Q: What surface of the target does this antibody cover?

A: The target is an Fkbp12-like peptidyl-prolyl cis-trans isomerase from Veneridae. The antibody Fv lies mainly across beta strands that expose a mix of aromatic, aliphatic and charged side chains. Every outcome here is inferred from predicted structures, and nothing is measured.

Q: Here is the target sequence: MNWSICLIIAVFIWNVDCQTRPVRKYKVKENPSGAKPQSGDRVIVHYTGNLKGVNNTIGTKFDSSRDRNDPFRFTLFKGEVISGWDIAVNSMRVGDRAWFDIPSDLAYGPNGSPPAIPRNADLLFDIELLGIEPRPAPNQASAQNGLL

And here is the starting Fv: VH: DVQLQESGPSLVKPSQTLSLTCSVTGDSITDNLISWIRKFPGNRLEYMGYVDYDGNTLYNPSLKSRISITRDTSKNQYYLDLNSVTTEDTATYYCANEDFDYWGQGTLVTVSA VL: DIVLTQSPATLSVTPGNSVSLSCRASQSIDYSLHWYQQKSHESPRLLIKYVEFLESGIPSRFRGRGRGTRFRLSINSVETEDFGMYFCQQDSNDTYTFGGGTKLEIK

In silico complex, binder last:
């Protein structure tokens, strides 16, 4: 059997590309009865982000919605956030809190986001999924489209 | 950096209330979640509880009938009251911040007649 | 509630050798396990958050691993400053408990 680094990475995440490191999830709090978000849902989160140093060292905090006491809202899988966030929040239910290790390829990549995020920065995020804003129902949408 | 310091009596008689203060100082003073932890003779650590930014508390169930944690944000002081103490409450008492990366030096409280 | 059992209670080691300390949880806490060091006459010092993430300023000879109910703290090439007590602590689902500690002492 021919084992490679790609096969070891694929065991943790279904990504077979040797150039792409997976998002790794560290559960803190679980709510198994919580609603699961779907693509296109508008989600509400609290987060704290730190740069990741060498040897898993926790680096500088660069952002936190908790410090502002202002939850952050975005639409899942619509390009509003780094792709690592879409992957992370998609793995959660409302009421979950988890710590995520997000590789630079799924974050700000080779360019970073100066001044706070350097080039090729791996990131650590503490994310809490607070809620999902409801979408209009399909029957409601038909009524709203002028079927009077 | 944040600095925490416990203060209060070092000797308390049985059945009395143990009252301690945690004073918080530092470069960036904001509302804090402050926890109280104690270390018994024999090196066992026990988490006692916290008070958060909104004044909500969480207490160790083993202490829930005797403990009160309060705060005065205008003074950056956080208070521990433990009622009806016995000799089994003899311990070193610590306060710590939310991330547990800053701790006070600890204060030894002896409960003795 | 959640009991953390640390073993061994005492671990004697010659400086330069490597050691591994164990922490076992009575039920799954996933990754909600943290490690502290306490030297004589000092306050506890946070070493590692969430099993494997080193606090700023902690030497790379410290490493954590584990998930669920079984966790380990490794120290490669123990230095004289490393002797003291080591505690694991969990904060799963708004509960907070400490392990009984492992004393790391010079052989």
């Amino acid at each position: 059997m021919n084992w490679s680094i790609c096969l070891i990475i694929a065991v943790f995440i279904w990504n077979v590309d040797c150039q792409t490191r997976p998002v790794r999830k560290y559960k803190v709090k679980e709510n198994p009865s919580g609603a699961k978000p779907q693509s296109g849902d508008r989600v509400i989160v609290h987060y704290t982000g730190n740069l990741k140093g060498v040897n898993n060292t926790i680096g500088t905090k660069f952002d936190s919605s908790r410090d502002r006491n202002d939850p952050f809202r975005f639409t899942l899988f619509k390009g509003e956030v780094i792709s690592g966030w879409d992957i992370a929040v998609n793995s959660m239910r409302v009421g979950d809190r988890a710590w995520f290790d997000i590789p630079s390829d799924l974050a700000y990549g080779p360019n970073g986001s100066p001044p706070a995020i350097p080039r090729n920065a791996d990131l650590l995020f503490d994310i809490e999924l607070l809620g999902i804003e409801p979408r209009p129902a399909p029957n409601q949408a038909s009524a709203q489209n002028g079927l009077l | 950096d944040v600095q925490l310091q416990e203060s209060g009596p070092s000797l308390v008689k049985p059945s009395q209330t143990l009252s301690l203060t945690c004073s918080v100082t530092g470069d960036s003073i904001t509302d804090n979640l402050i926890s109280w932890i104690r270390k018994f003779p024999g090196n066992r650590l026990e988490y006692m509880g916290y008070v958060d930014y909104d004044g909500n508390t969480l207490y160790n169930p083993s202490l829930k009938s005797r403990i009160s944690i309060t705060r005065d944000t205008s003074k950056n002081q956080y208070y521990l009251d433990l009622n009806s103490v016995t000799t089994e409450d003899t311990a070193t008492y610590y306060c710590a911040n939310e991330d547990f990366d800053y701790w006070g030096q600890g204060t030894l409280v002896t409960v003795s007649a | 509630d959640i009991v953390l059992t640390q073993s061994p209670a005492t671990l004697s080691v010659t400086p330069g050798n490597s050691v591994s300390l164990s922490c076992r949880a009575s039920q799954s806490i996933d990754y909600s396990l943290h490690w502290y060091q306490q030297k004589s006459h000092e306050s506890p010092r946070l070493l590692i958050k969430y099993v494997e993430f080193l606090e700023s300023g902690i030497p790379s000879r410290f490493r954590g691993r584990g998930r669920g109910t079984r966790f380990r703290l490794s120290i490669n090439s123990v230095e004289t400053e490393d002797f003291g007590m080591y505690f694991c602590q969990q904060d799963s689902n708004d509960t907070y408990t400490f392990g009984g500690g492992t004393k790391l002492e010079i052989k």

Where do they meet?

A: Numbering runs sequentially along each chain. Binder residues carry HC or LC, for heavy or light chain, and the rest are the target's. In CDR-L2, LC Phe53 rests against Tyr26, Asn56, Ile58, Trp99 and Leu124, while LC Glu52 forms a salt bridge with Arg24. The backbone of LC Leu54 hydrogen-bonds to those of Asn56 and Ile58. Each mutant is compared with its parent, the best design so far.

Q: What happens with LC D30E and LC N93T?

A: The mutant probably ranks lower, so the parent stays. LC Asp30 in CDR-L1 only grazes Tyr26 and Lys27, and LC Asn93 in CDR-L3 brushes Val28, Lys29 and Glu30. Neither replacement keeps a steady contact. The bridge from LC Glu52 to Arg24 also disappears, which may account for a drop.

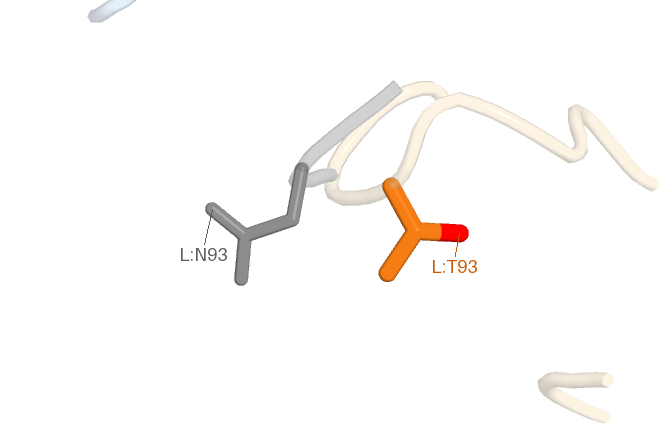
LC N93T, with the old binder laid onto the new pose and no target residue near enough to draw; in close-ups, old side chains are gray, new ones orange and target residues blue. Dashes in these pictures mark polar contacts in a single prediction; a bond that most other predictions lack is treated as absent in the text.

Q: What about LC F53Y?

A: It ranks higher and becomes the parent. Tyrosine keeps the packing of phenylalanine, adds contact with Asp101, and hydrogen-bonds to Tyr26 and Asp101. The site seems to suit a ring that covers its hydrophobic part while offering a hydroxyl to its polar edge.

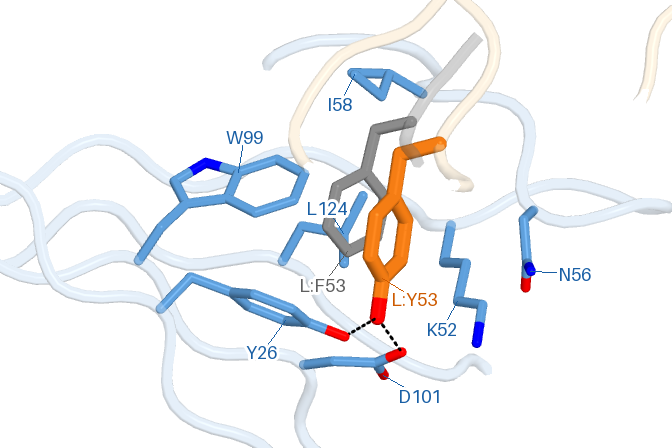
LC F53Y with Tyr26, Ile58, Trp99, Asp101 and Leu124.

Q: And LC S32R with LC Y53F?

A: This pair scores far below the parent and is dropped. No reliable binding arrangement is predicted. Reverting to phenylalanine removes the hydroxyl, but the starting design docks without it. That casts suspicion on the arginine, which replaces a small CDR-L1 serine beside the positively charged Lys27.

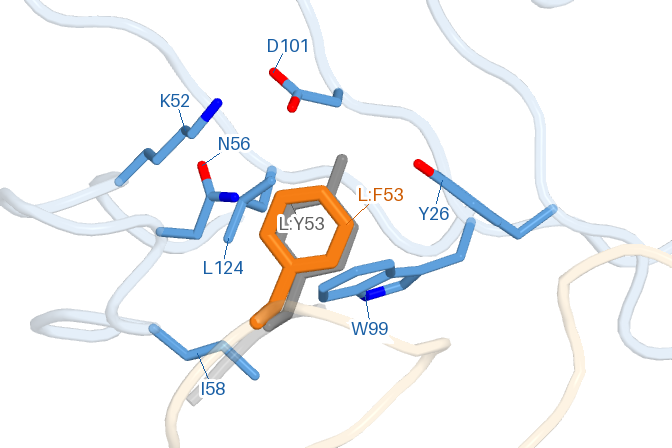
LC Y53F, laid onto the parent's pose, with Tyr26, Trp99 and Asp101.

Q: How do HC Y53T, LC Y50F, LC E52Y and LC S92I fare together?

A: They rank far lower, and the parent stands. The mutant's placement is uncertain. In the parent, LC Tyr50 lies against Tyr26 and Trp99, and LC Glu52 engages Arg24 and Tyr26, whereas HC Tyr53 hardly reaches Arg97 and LC Ser92 has no steady partner. The CDR-L2 swaps are the likelier causes, though neither is isolated.

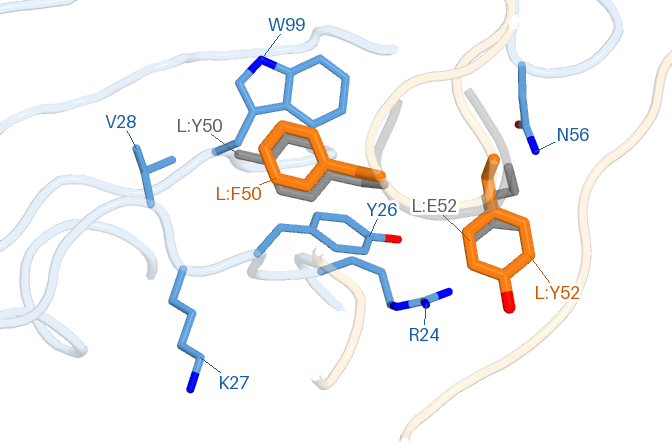
LC E52Y and LC Y50F, laid onto the parent's pose, with Arg24, Tyr26 and Trp99.

Q: What do LC Y31E and LC S32N do?

A: The mutant scores above the parent, and both CDR-L1 swaps carry forward. LC Glu31 turns the tyrosine's hydrogen bond to Arg24 into a salt bridge and still packs against Tyr26. LC Asn32 hydrogen-bonds to the backbone of Lys27, which the parent's serine only skims. LC Asp30 also gains a bridge to Lys27. An acidic, polar loop plausibly complements this basic strand, but the credit cannot be divided.

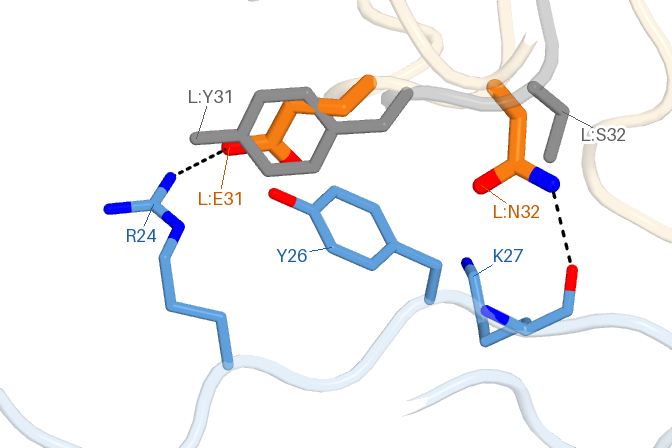
LC Y31E and LC S32N with Arg24, Tyr26 and Lys27.

Q: What about HC N32Q with LC Y53W, LC L54I and LC E55F?

A: That combination ranks far lower and is set aside. LC Trp53 covers the same patch and reaches Lys52, but loses the hydrogen bond to Asp101. LC Ile54 keeps the backbone pairing without leucine's contact with Thr57, and LC Lys49 leaves Ile58. HC position 32 stays out of steady contact, and LC position 55 still just grazes Ile58. The bulky indole may fit poorly, though it is not tested alone.

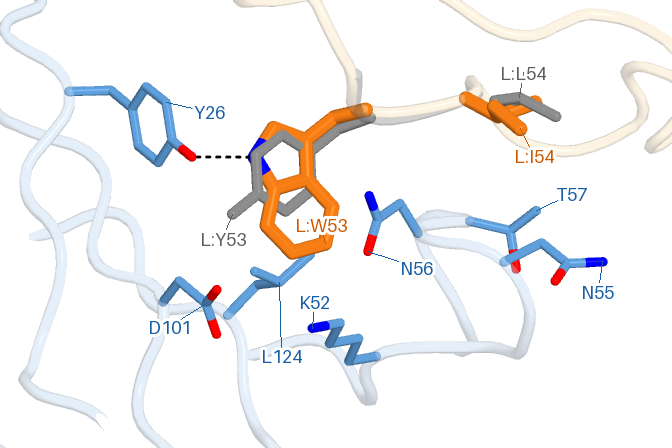
LC Y53W and LC L54I with Tyr26, Asn56, Thr57 and Asp101.

Q: And LC E31L, LC Y53V, LC S56W and LC D94N?

A: The result falls far below the parent, which is retained. The prediction finds no convincing placement. Leucine cannot make LC Glu31's bridge to Arg24, and valine lacks LC Tyr53's ring and hydroxyl, so either could be responsible. LC Ser56 and LC Asp94 have little or no contact to lose.

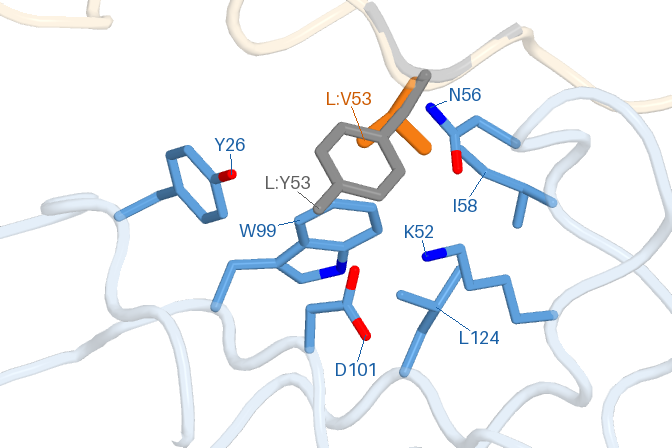
LC Y53V, laid onto the parent's pose, with Tyr26, Ile58, Trp99 and Asp101.

Q: How does LC L54D score?

A: Far below the parent, so leucine stays. The mutant has no dependable docked structure. LC Leu54 pairs through its backbone with Asn56 and Ile58, and its side chain touches Thr57. Aspartate has the same backbone groups, so its short, charged side chain presumably unsettles the loop or is costly to shield from water.

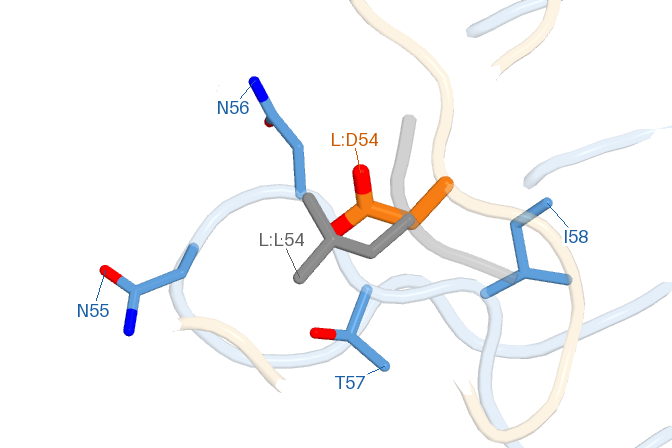
LC L54D, laid onto the parent's pose, with Asn56, Thr57 and Ile58.

Q: What comes of HC L33E, HC Y53K, LC L54I and LC S92Y?

A: This mutant ranks higher and takes over as parent with all its swaps. HC Glu33 in CDR-H1 bridges to Lys29, and HC Lys53 in CDR-H2 to Glu128, where the old residues have no steady contacts. HC Asp99 also gains a bridge to Arg97. LC Ile54 keeps the backbone pairing but loses Thr57, and LC Tyr92 gives up a faint touch on Lys27. The new charge pairs are the likeliest explanation, though no swap is isolated.

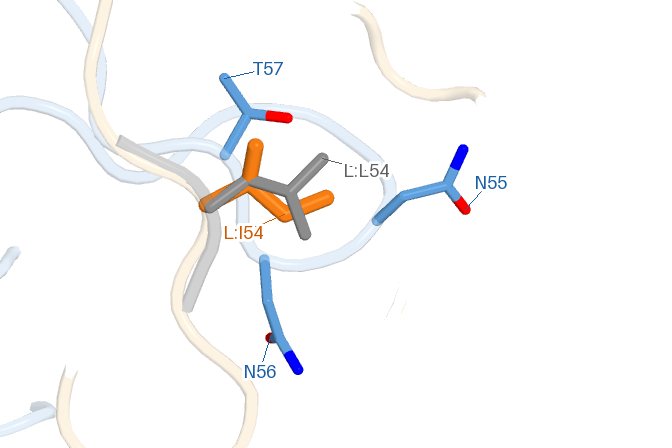
LC L54I with Asn55, Asn56 and Thr57.

Q: What about HC E98D with LC D30V, LC N32F and LC E55N?

A: It ranks far lower and is not kept. The antibody docks differently. In CDR-H3, HC Asp98 pairs with Lys27, whereas the glutamate pairs with Arg97. LC Val30 and LC Phe32 abandon the polar links to Lys27 and settle against Trp99, with the phenylalanine also meeting Tyr26 and Leu124. LC Asn55 loses a slight contact with Ile58. Hydrophobic residues in CDR-L1 may draw that loop toward the patch CDR-L2 otherwise occupies.

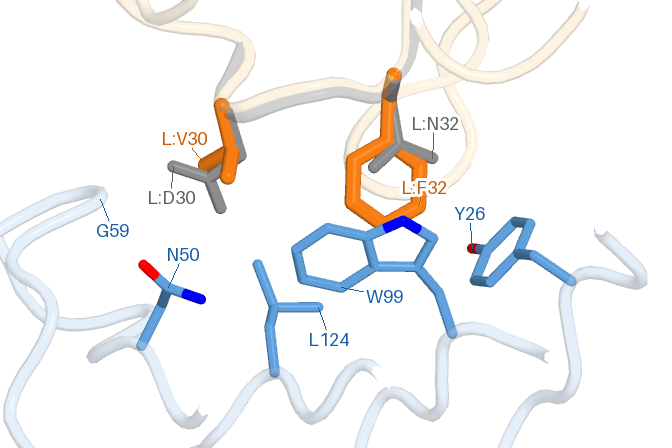
LC N32F and LC D30V, with the old binder laid onto the new pose, beside Tyr26, Trp99 and Leu124.

Q: And LC I54F?

A: It scores about level with the parent, so isoleucine remains. The backbone bonds to Asn56 and Ile58 persist, suggesting that this position accepts hydrophobic side chains of different shapes. Elsewhere, HC Asp99 loses its bridge to Arg97, LC Glu52 its hydrogen bond to Asn56, and LC Arg63 its packing against Asn55, with no evident cost.

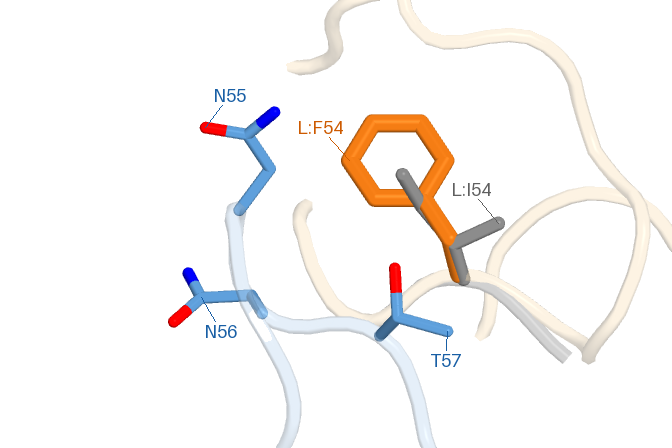
LC I54F with Asn55, Asn56 and Thr57.

Q: How does the mutant with HC D99G, LC E31D, LC Y50L and LC Y96H do?

A: It scores far below the parent and is discarded. HC Gly99 loses the bridge to Arg97, though it also removes a like charge near Asp126. LC Leu50 still meets Tyr26 and Trp99 but lacks the tyrosine's hydrogen bond to the Lys27 backbone. LC Asp31 keeps the Tyr26 contact, LC His96 loses a marginal one with Lys29, and LC Glu52 gains a hydrogen bond to Tyr26. The lost polar links may contribute, but no single swap can be blamed.

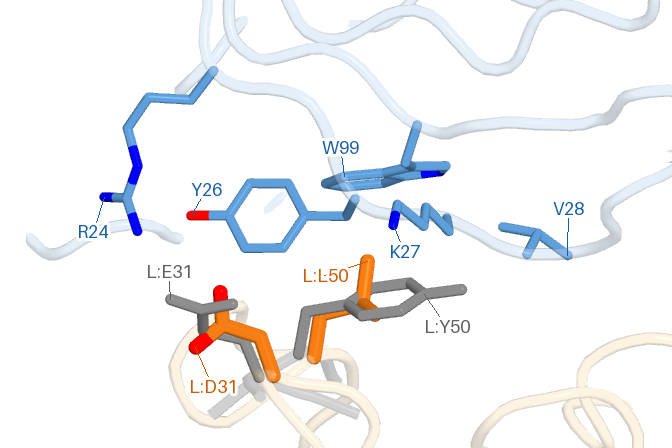
LC Y50L and LC E31D with Arg24, Tyr26, Lys27 and Trp99.

Q: What about LC K49I and LC Y96A?

A: The ranking is essentially unchanged, and the parent stays. At framework position 49, isoleucine lies against Ile58 and Trp99 just as lysine does, so the hydrocarbon probably matters more than the charge. LC Ala96 sheds only a slight contact with Lys29. Lys27 loses its bridge to LC Asp30 but gains a backbone hydrogen bond involving LC Tyr92.

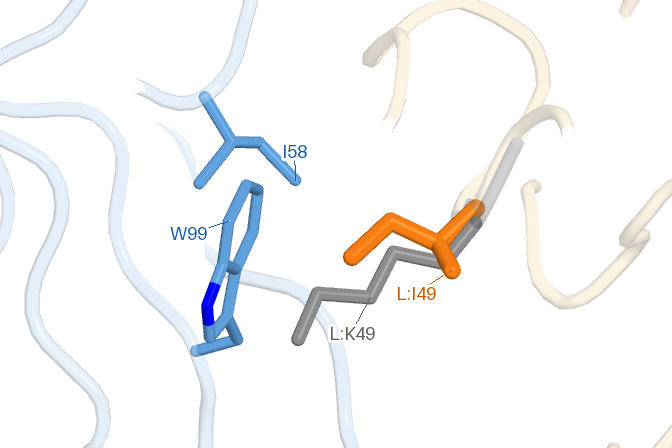
LC K49I with Ile58 and Trp99.

Q: And LC N32H with LC Y53R?

A: The pair ranks far lower and goes no further. The prediction cannot place the antibody with confidence. Histidine replaces the asparagine that holds the Lys27 backbone, and arginine puts a flexible, charged chain where tyrosine covers a largely hydrophobic patch. Either could disrupt docking.

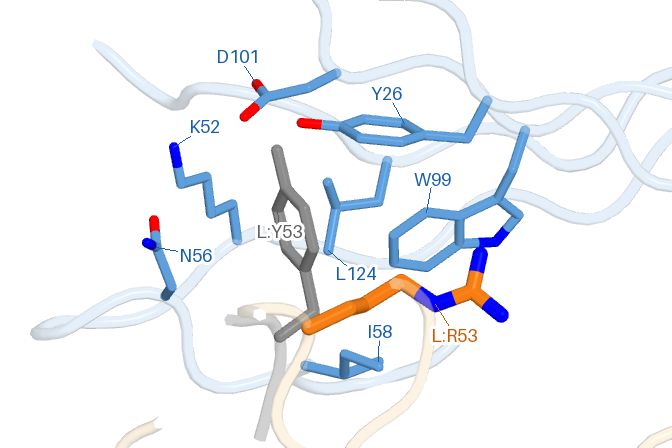
LC Y53R, laid onto the parent's pose, with Tyr26, Trp99, Asp101 and Leu124.

Q: What does LC Y50I do?

A: It scores below the parent, so tyrosine stays. Isoleucine still contacts Tyr26 and Trp99, but the hydrogen bond to the Lys27 backbone is gone, as is LC Asp30's bridge to Lys27. Hydrophobic packing alone seems not to replace tyrosine's flat ring and hydroxyl.

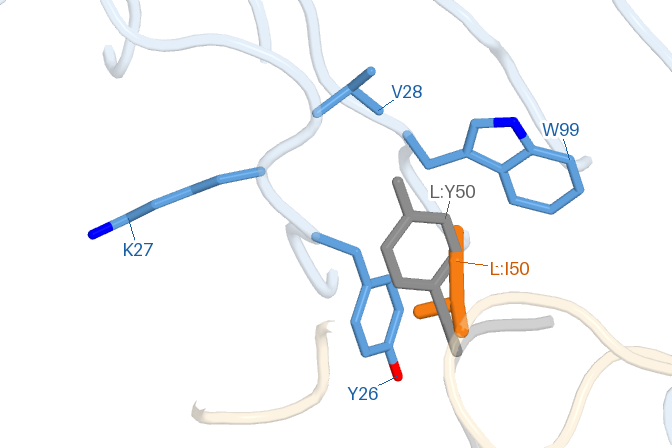
LC Y50I with Tyr26, Lys27 and Trp99.

Q: How about HC K53R and LC E52K?

A: This mutant ranks lower, leaving the parent in place. HC Arg53 preserves the bridge to Glu128. LC Lys52 merely rests against Asn56, losing the glutamate's hydrogen bond there and its bridge to Arg24. LC Glu31 picks up Arg24, but LC Arg67 now brings a like charge close to it, and LC Asp30 loses its bridge to Lys27. The charge reversal is the more plausible cause.

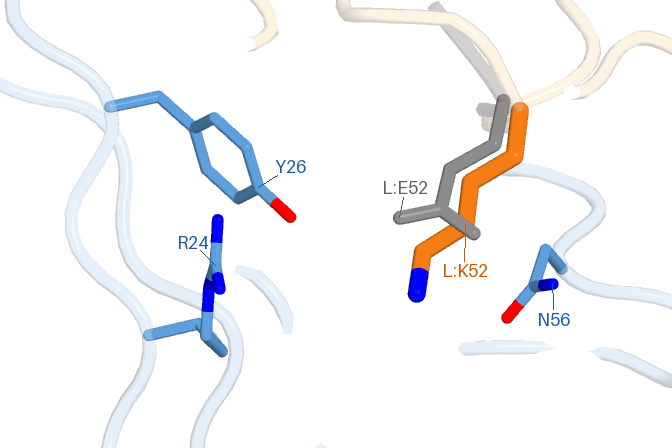
LC E52K with Arg24, Tyr26 and Asn56.

Q: And LC Y53I?

A: It ranks far below the parent, which is kept. Isoleucine reaches only Tyr26 and Ile58, losing the tyrosine's hydrogen bonds and its packing against Asn56, Trp99, Asp101 and Leu124. LC Tyr50 gains Val28, and LC Glu52 shifts its hydrogen bond from Asn56 to Tyr26, evidently without compensating. A short, branched side chain appears unable to span this patch.

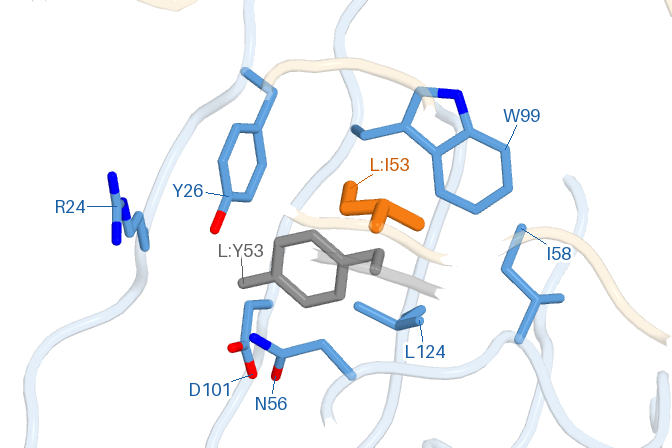
LC Y53I with Tyr26, Ile58, Trp99, Asp101 and Leu124.

Q: Which design is best overall?

A: The one carrying HC L33E and Y53K with LC Y31E, S32N, F53Y, L54I and S92Y. It ranks far above the start, and its interface is confidently predicted. Its sequence is: VH: DVQLQESGPSLVKPSQTLSLTCSVTGDSITDNEISWIRKFPGNRLEYMGYVDKDGNTLYNPSLKSRISITRDTSKNQYYLDLNSVTTEDTATYYCANEDFDYWGQGTLVTVSA VL: DIVLTQSPATLSVTPGNSVSLSCRASQSIDENLHWYQQKSHESPRLLIKYVEYIESGIPSRFRGRGRGTRFRLSINSVETEDFGMYFCQQDYNDTYTFGGGTKLEIK

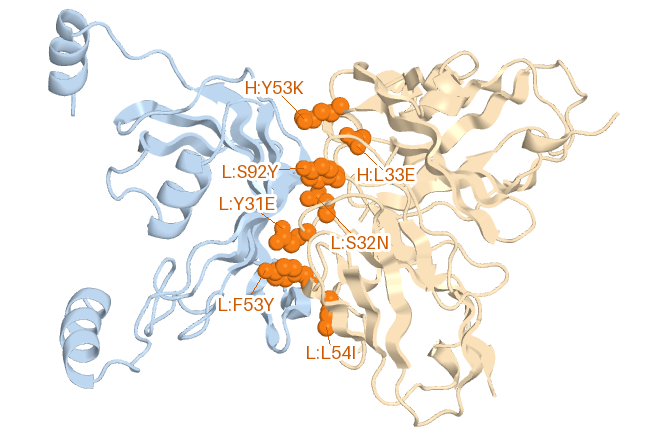
The whole final complex, with the target pale blue, the binder pale orange and the side chains that differ from the start as orange spheres.

Q: What does this target want from a binder?

A: The predictions favor tyrosine at LC 53, spanning Tyr26, Ile58, Trp99 and Leu124 and hydrogen-bonding to Tyr26 and Asp101. They also favor tyrosine at LC 50, next to the Lys27 backbone. LC 54 suits a hydrophobic side chain while its backbone pairs with Asn56 and Ile58, and LC 49 accepts lysine or isoleucine.

Around that core, the favored designs match the target's charges: LC Glu52 with Arg24, LC Asp30 with Lys27, HC Glu33 with Lys29, HC Glu98 and Asp99 with Arg97, and HC Lys53 with Glu128. LC Glu31 and Asn32 keep CDR-L1 polar beside the basic strand.

The clearest things to avoid are isoleucine in place of either CDR-L2 tyrosine and aspartate at LC 54. On weaker evidence from combined swaps, the predictions also disfavor a positive charge at LC 52, bulky residues at LC 32, and a hydrophobic CDR-L1.